# Fitting a minibinder to a MaoC-like protein

Our target was the MaoC-like domain-containing protein from a Rhodobiaceae bacterium.

Target sequence: MNYKIGQKLDKWTFLVKQEYLVTWSQVLNDPNPIHLDNKKVEELGLGNKCINQGPANIAYILNCISSNFPEYQLIKINNKLNGNVFSDDRVSVEGQISDIEKKNDYLILSLFLDLHTQNQNNVLSSNAVIRLPNR

Starting minibinder: QSLVEPAFQFIDVLKQAADEREEEGEEEDEESEEASAFALRFASLLRERIQNGEELTKEVLVEIFKEANGSNPSDIAKIFFFALLQR

Structure prediction before any mutation:
């Protein structure tokens, strides 16, 4: 594969459903009502839908990466969370290659990724460094 | 359609992340030790379920995750597990 700096990744999308937030609360052992009770979210002035878990938002970034590079190994990821993903949102993750370092046995790619929803831009920005097998 | 291969890939990713923290010359810290222990527990429980003839569903994977983790799952384990379940 011939990768280029600035090359865009294939977009990854996902429809967030409330039942997933319930599962995430069980997995996280975290019964915080902002994930489970939209009235609590309203009381706190954070919106009118349940708020998705932060780790799940980062996982959308990883799924964009894995869909484009199935054999990737994550070296490093830095995330800036600027907003919330809400129940019923349509998540879109877009990205591009920001740097390429070619080694004998593997490639190192630096990626910039951005998560947005139908209502919000730049909900999550990520810089990832991944390793790919050569060829 | 089977979750078996993705579940083993998840285990491999966790083991590799723990190994890389050790290679960077950091002393083992509590989080690195927990990540390695979680990977081993998850793998053991996954193999046991498969040996017992259980079908691997997302619900079964959630059960394994809860049993493999202590009271507080590590952030890395959570993120990769969410990625597995969202595939």
């Amino acid at each position: 594969m011939n990768y280029k700096i600035g090359q865009k990744l294939d977009k990854w999308t996902f429809l967030v459903k409330q039942e997933y937030l319930v599962t995430w609360s069980q997995v996280l052992n975290d019964p915080n009502p902002i994930h489970l009770d939209n009235k609590k979210v309203e009381e706190l002035g954070l919106g009118n839908k349940c708020i998705n878990q932060g780790p799940a938002n980062i996982a959308y970034i990883l799924n964009c990466i894995s869909s484009n590079f199935p054999e990737y190994q994550l070296i490093k990821i830095n995330n800036k969370l600027n907003g919330n993903v809400f129940s019923d949102d349509r998540v879109s993750v877009e990205g591009q290659i920001s740097d390429i370092e070619k080694k004998n046995d593997y490639l190192i790619l630096s990626l910039f990724l951005d998560l947005h929803t139908q209502n919000q831009n730049n909900v999550l920005s990520s810089n990832a460094v991944i390793r790919l097998p050569n060829r | 359609q089977s979750l078996v291969e993705p579940a083993f890939q998840f285990i491999d990713v966790l083991k590799q992340a723990a190994d890389e923290r050790e290679e960077e010359g950091e002393e083992e810290d509590e989080e690195s030790e927990e990540a390695s222990a979680f990977a081993l527990r998850f793998a053991s429980l996954l193999r046991e379920r498969i040996q017992n003839g259980e079908e691997l569903t997302k619900e079964v994977l959630v059960e394994i995750f809860k049993e493999a983790n202590g009271s507080n799952p590590s952030d890395i384990a959570k993120i990769f597990f969410f990625a597995l379940l969202q595939r």

Every structure and every shift in binding here came from computation, not from experiment.

## Helices 1 and 4 of the binder

We began with three changes to the binder: Q16Y, P73Y and A83I. Q16, on helix 1, had rested against target Q73, loop residue P73 had no lasting contact, and A83, on helix 4, had a backbone hydrogen bond to target N63. By the model, this variant was less likely to bind than the start, which stayed the current lead. No reliable pose emerged. Isoleucine may have crowded a close approach, but any of the three could have been responsible.

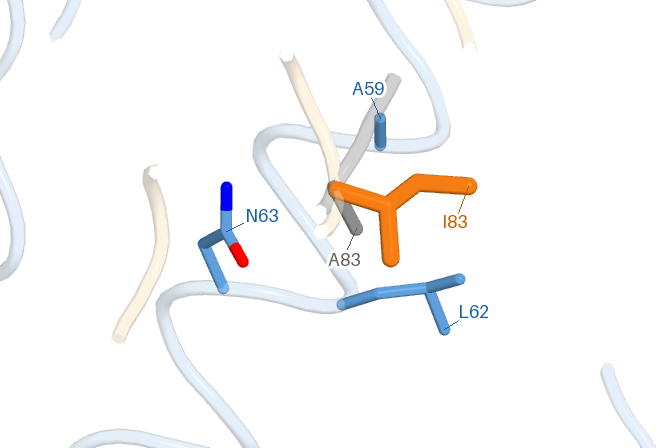
A83I overlaid on the earlier design's pose, with the old side chain gray, the new one orange, and target A59, L62 and N63 blue. Each close-up shows one of several predicted models, with close polar atoms joined by dashes; a bond that most other predictions lack is treated as absent in the text.

Next came E20Q, on helix 1, where glutamate had hydrogen-bonded to target Q73. The predicted chance of binding stayed about level, so we kept E20. Glutamine only grazed target I75, suggesting that the hydrogen bond had been worth little.

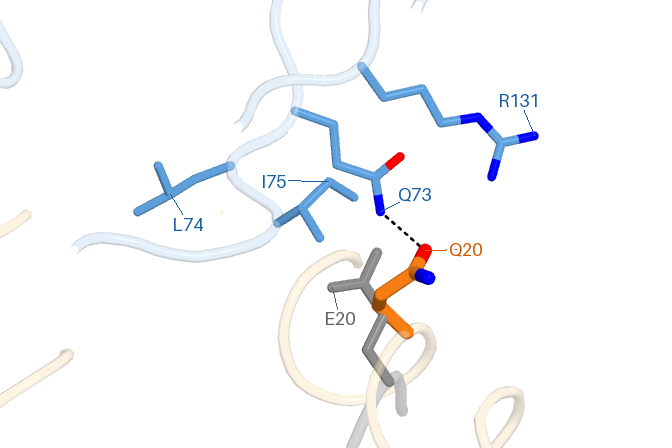
E20Q beside target Q73, L74, I75 and R131.

On helix 4, Q86L replaced a glutamine that lay against target F14, W24 and Y60. The model judged binding less likely and could not place the binder with confidence. You might have expected leucine to suit those aromatic neighbours, but perhaps this spot near the chain's end needed a polar group facing water.

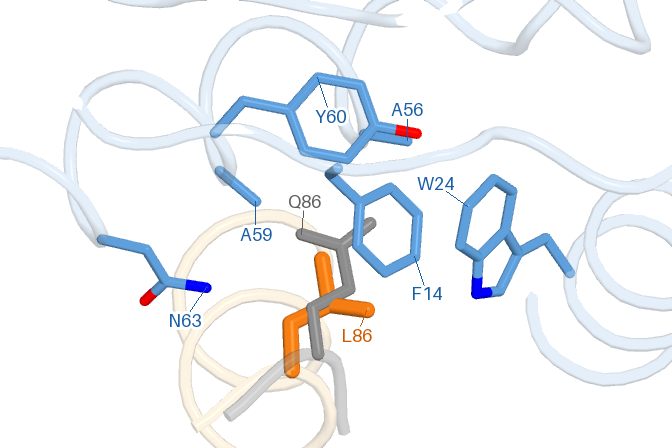
Q86L with target F14, W24 and Y60.

Another variant combined E20L, I79A and L85E. E20 had its bond to target Q73, while on helix 4, I79 touched target P55, I58, A59 and L62, and L85 touched target W24. Binding came out less likely in the prediction, with no dependable pose. Shrinking one hydrophobic side chain and charging another were plausible causes, though neither was tested alone.

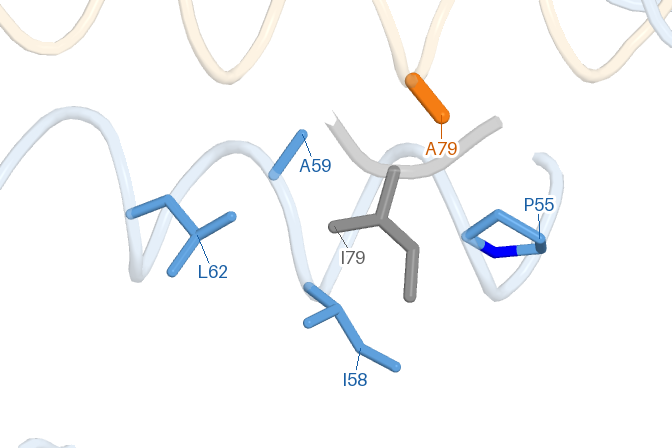
I79A overlaid on the earlier design's pose, near target P55, I58, A59 and L62.

E20S, K66R and F82Y also arrived together. Besides E20's bond to target Q73, they involved K66 on helix 3, which leaned on target Q26, and F82 on helix 4, nestled among target W24, V27, L28, P55 and A56. This variant was computed to be less likely to bind, leaving the start as our current lead. Its placement was uncertain, so I could only suspect the cost of burying a tyrosine hydroxyl in a nonpolar patch.

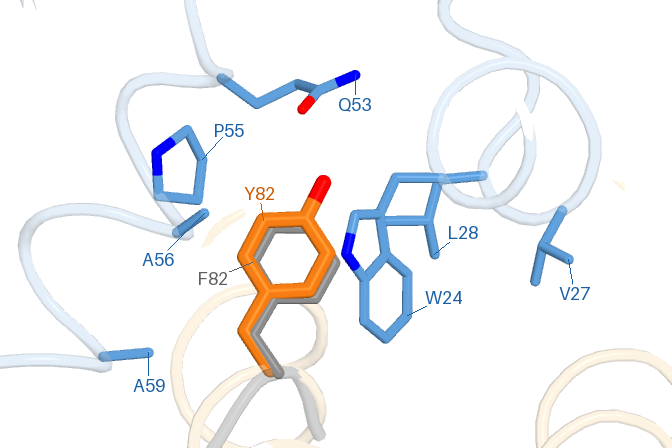
F82Y among target W24, V27, L28, P55 and A56.

## The hydrophobic face of helix 4

I79W changed just the isoleucine that touched target P55, I58, A59 and L62. The model found this variant far more likely to bind, and it became the current lead. Tryptophan kept target P55 and I58, gave up A59 and L62, and reached I77 on a strand. Its broad ring probably filled space between the target's helix and strand that isoleucine could not span.

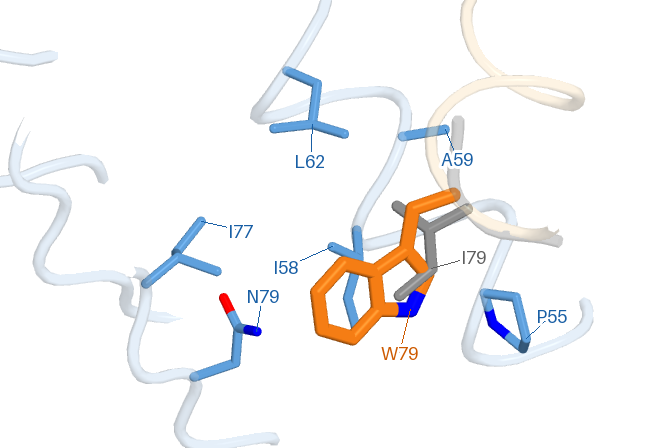
I79W with target P55, I58, A59, L62 and I77.

On that background came K78Q, F82I and Q86S. K78 had touched target L28 and P55; F82, target W24, V27, L28, P55 and A56; and Q86, target F14, W24 and Y60. Together they raised the predicted likelihood of binding, and all three were carried forward. Q78 retained target L28, I82 traded target P55 for A59, and S86 kept target F14 and Y60 while releasing W24. Smaller side chains may have let the helix settle more comfortably, but no single change could claim the gain.

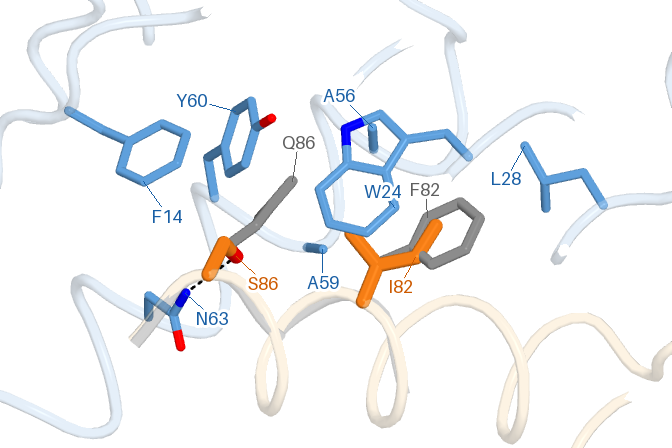
F82I and Q86S with target F14, W24, L28, A56, A59 and Y60.

F81H then altered a phenylalanine that lay on target V27. Binding became far less likely, according to the model, and no trustworthy pose remained. The smaller, more polar histidine was presumably a poor cover for valine, and it might also have disturbed the binder's own packing.

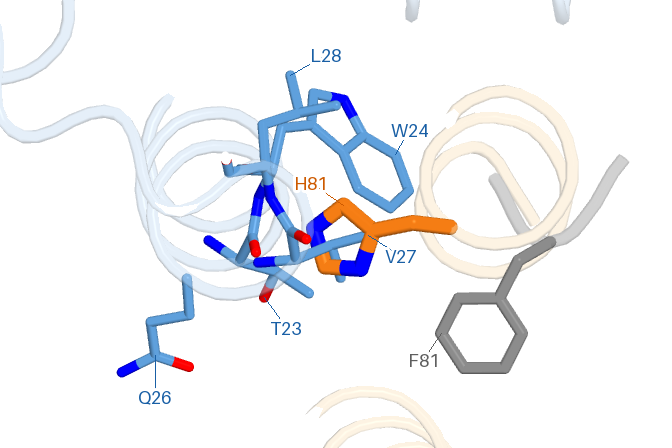
F81H overlaid on the earlier design's pose, near target T23, W24, Q26, V27 and L28.

## Helix 1 and the target's strands

Back on helix 1, E23D shortened a glutamate that had no persistent partner on the target. The model saw essentially no difference, and E23 stayed. Aspartate carried the same charge and found no steady partner either, which probably explained the tie.

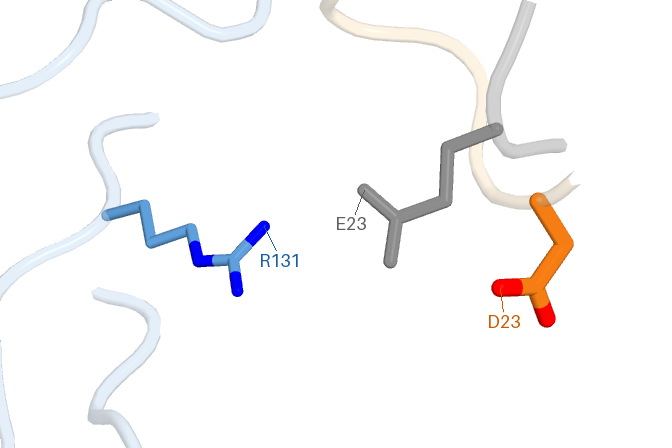
E23D near target R131.

E20L now appeared alone, replacing the glutamate hydrogen-bonded to target Q73. This variant was more likely to bind, by the model, and took over as the current lead. Leucine settled against target I75, and I inferred that covering this nonpolar strand residue paid better than a hydrogen bond competing with water. The same change had been part of a losing trio on the starting design, so that result had told us little about its own worth.

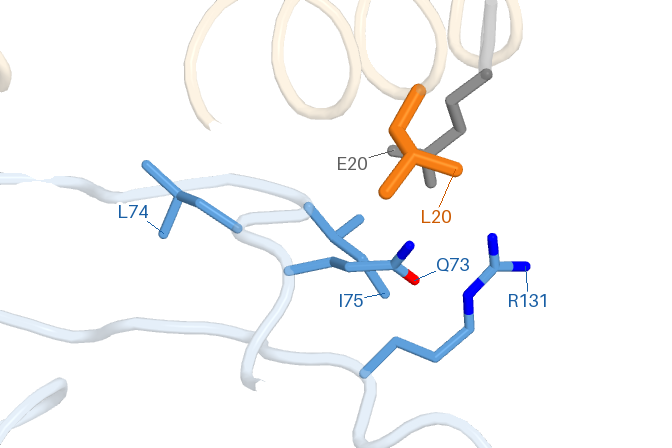
E20L beside target Q73, L74, I75 and R131.

## Helix 4 and its target neighbours

L85F put an aromatic ring where leucine had touched target W24. The predicted likelihood of binding fell, and we kept leucine. Phenylalanine still met W24, but other contacts shifted. Binder I82 exchanged target V27 for P55, and binder Q16 lost target Q73. Binder E23 gained a salt bridge to target R131, and binder S86 a backbone hydrogen bond to target N63. The bulkier ring may have nudged the whole binder into a poorer fit.

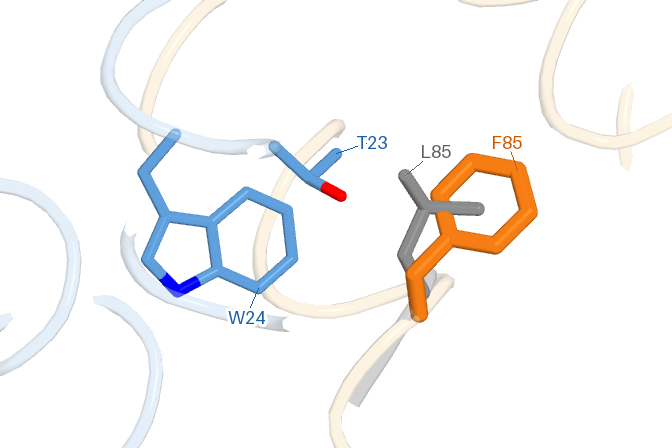
L85F next to target T23 and W24.

The following variant carried V4Q, W79R and R87Q. V4, on helix 1, had no regular target contact; W79 lay against target P55, I58 and I77; and the terminal R87 only brushed target N63 and S66. The model rated it far less likely to bind and offered no convincing pose. Putting a charge where tryptophan had covered nonpolar surface was the likeliest cause, although the other changes could not be excluded.

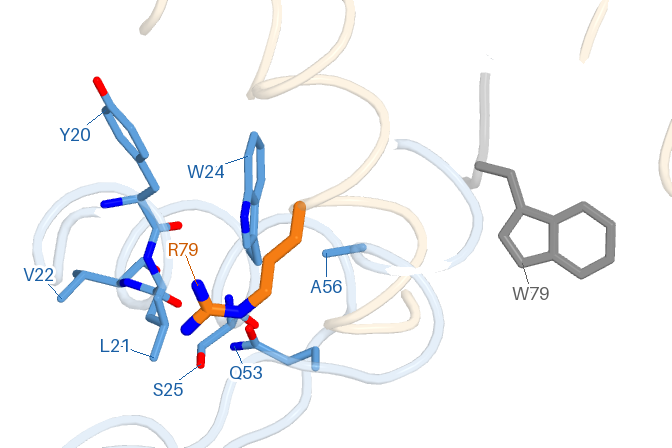
W79R overlaid on the earlier design's pose, with target Y20, L21, V22, W24, S25, Q53 and A56.

F80W enlarged the neighbouring ring, which had rested on target L62 and L74. By the model's estimate, it left the binder less likely to bind, so F80 remained. Tryptophan kept both partners and added target Y72. Meanwhile binder Q16 lost target Q73, and binder E23 paired with target R131. As with L85F, extra bulk on helix 4 may have shifted how helix 1 sat.

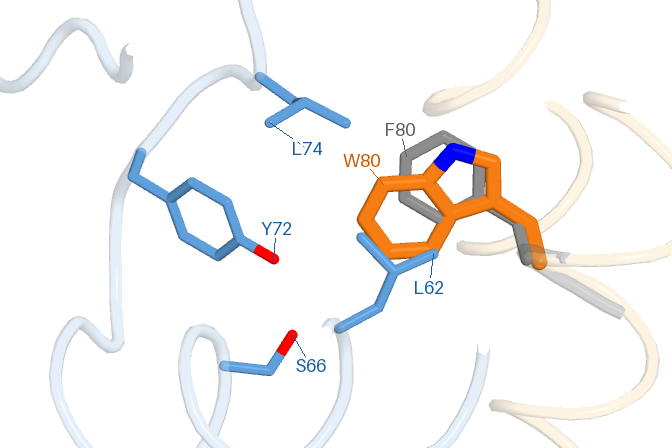
F80W with target L62, S66, Y72 and L74.

## Helices 2 and 3, behind the interface

R47K changed a helix 2 arginine with no stable target contact. Binding was predicted to be about as likely as before, and the current lead stood. Lysine also stayed off the target, as seemed natural for so remote a position. Binder L20 and E23 both picked up contacts with target R131, without evident benefit.

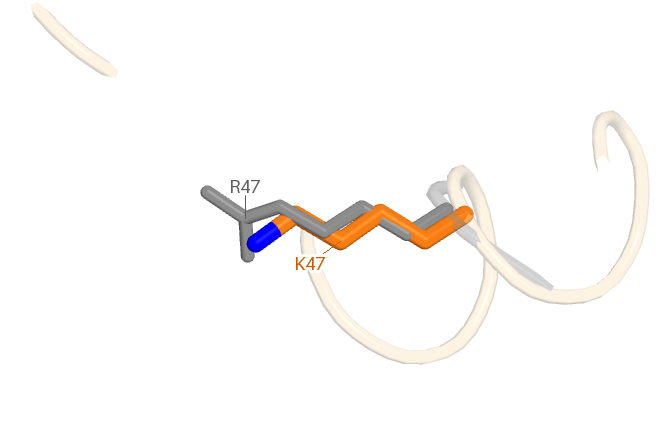
R47K, with no target residue near enough to draw.

On helix 3, E59Q removed the charge from another residue lacking a regular target partner. The computed prospects of binding hardly moved, and the change was dropped. Glutamine made no steady contact either. Binder R87 gained hydrogen bonds to target N63 and S66, but these apparently counted for little.

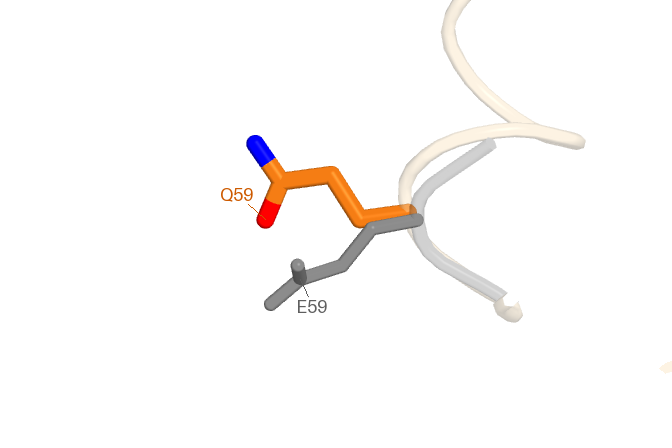
E59Q, with no target residue within drawing range.

## The edges of the interface

L20I swapped the leucine on target I75 for its isomer. The model considered the two about equally likely to bind, so leucine stayed. Isoleucine touched target Q73, I75 and R131, and binder E23 formed a salt bridge with that arginine. Either aliphatic side chain seemed sufficient to cover I75.

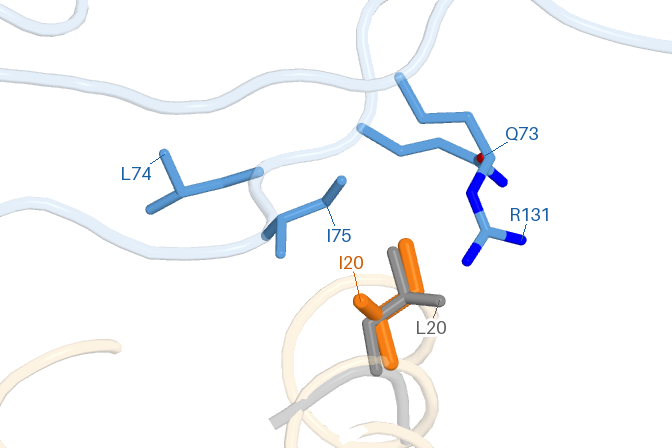
L20I beside target Q73, L74, I75 and R131.

S86M lengthened the helix 4 serine that sat against target F14 and Y60. This made binding less likely in the model's view, and serine was retained. Methionine kept those partners and reached target W12 and W24, but binder I82 lost target V27, and binder A83 lost target A59. Helix 1 adjusted too, with new hydrogen bonds from binder Q16 to target Q73 and from binder R21 to the backbone of target I75. Taken with Q86L, this suggested that a sizeable nonpolar residue here unsettled the seating of helix 4.

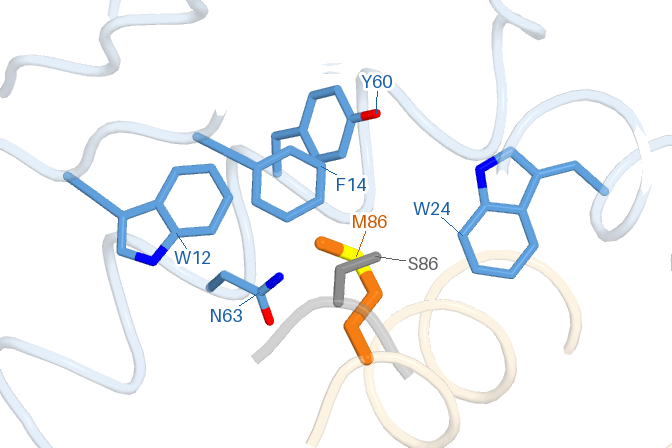
S86M among target W12, F14, W24, Y60 and N63.

## The interface as a whole

The best design overall carried E20L, K78Q, I79W, F82I and Q86S. By the model, it was far more likely to bind than the start, and its interface was predicted with confidence.

Final sequence: QSLVEPAFQFIDVLKQAADLREEEGEEEDEESEEASAFALRFASLLRERIQNGEELTKEVLVEIFKEANGSNPSDIAQWFFIALLSR

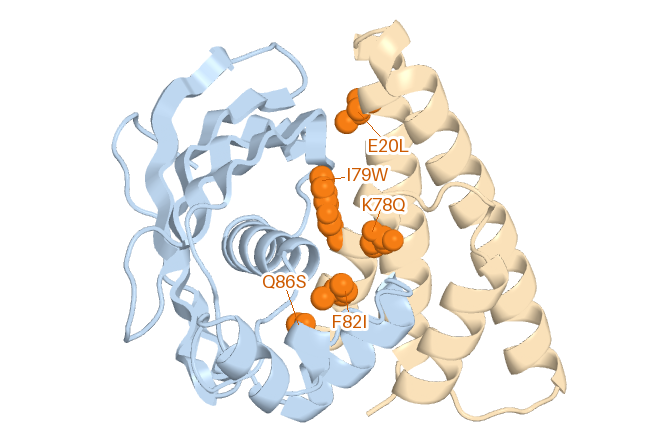
The whole final complex, with the target pale blue, the binder pale orange, and side chains that differ from the start as orange spheres.

So what did this target want? The predictions favoured a largely hydrophobic helix 4, above all with tryptophan at binder position 79 spanning target P55, I58 and I77. Around it, binder F80 covered target L62 and L74, while binder F81, I82 and L85 covered the patch formed by target W24, V27 and L28. Binder V62, F65 and K66 supported them from helix 3, and the small binder A83 sat against target A59 and N63. Glutamine at 78, isoleucine at 82 and serine at 86 were favoured as a set. On helix 1, the model preferred leucine or isoleucine at 20, against target I75.

The predictions argued against histidine at binder position 81, larger rings at 80 or 85, and leucine or methionine at 86. Less directly, combined changes cast doubt on alanine or arginine at 79 and on a charge at 85. Added contacts alone did not make predicted binding more likely: the model favoured nonpolar coverage by side chains sized to their sites.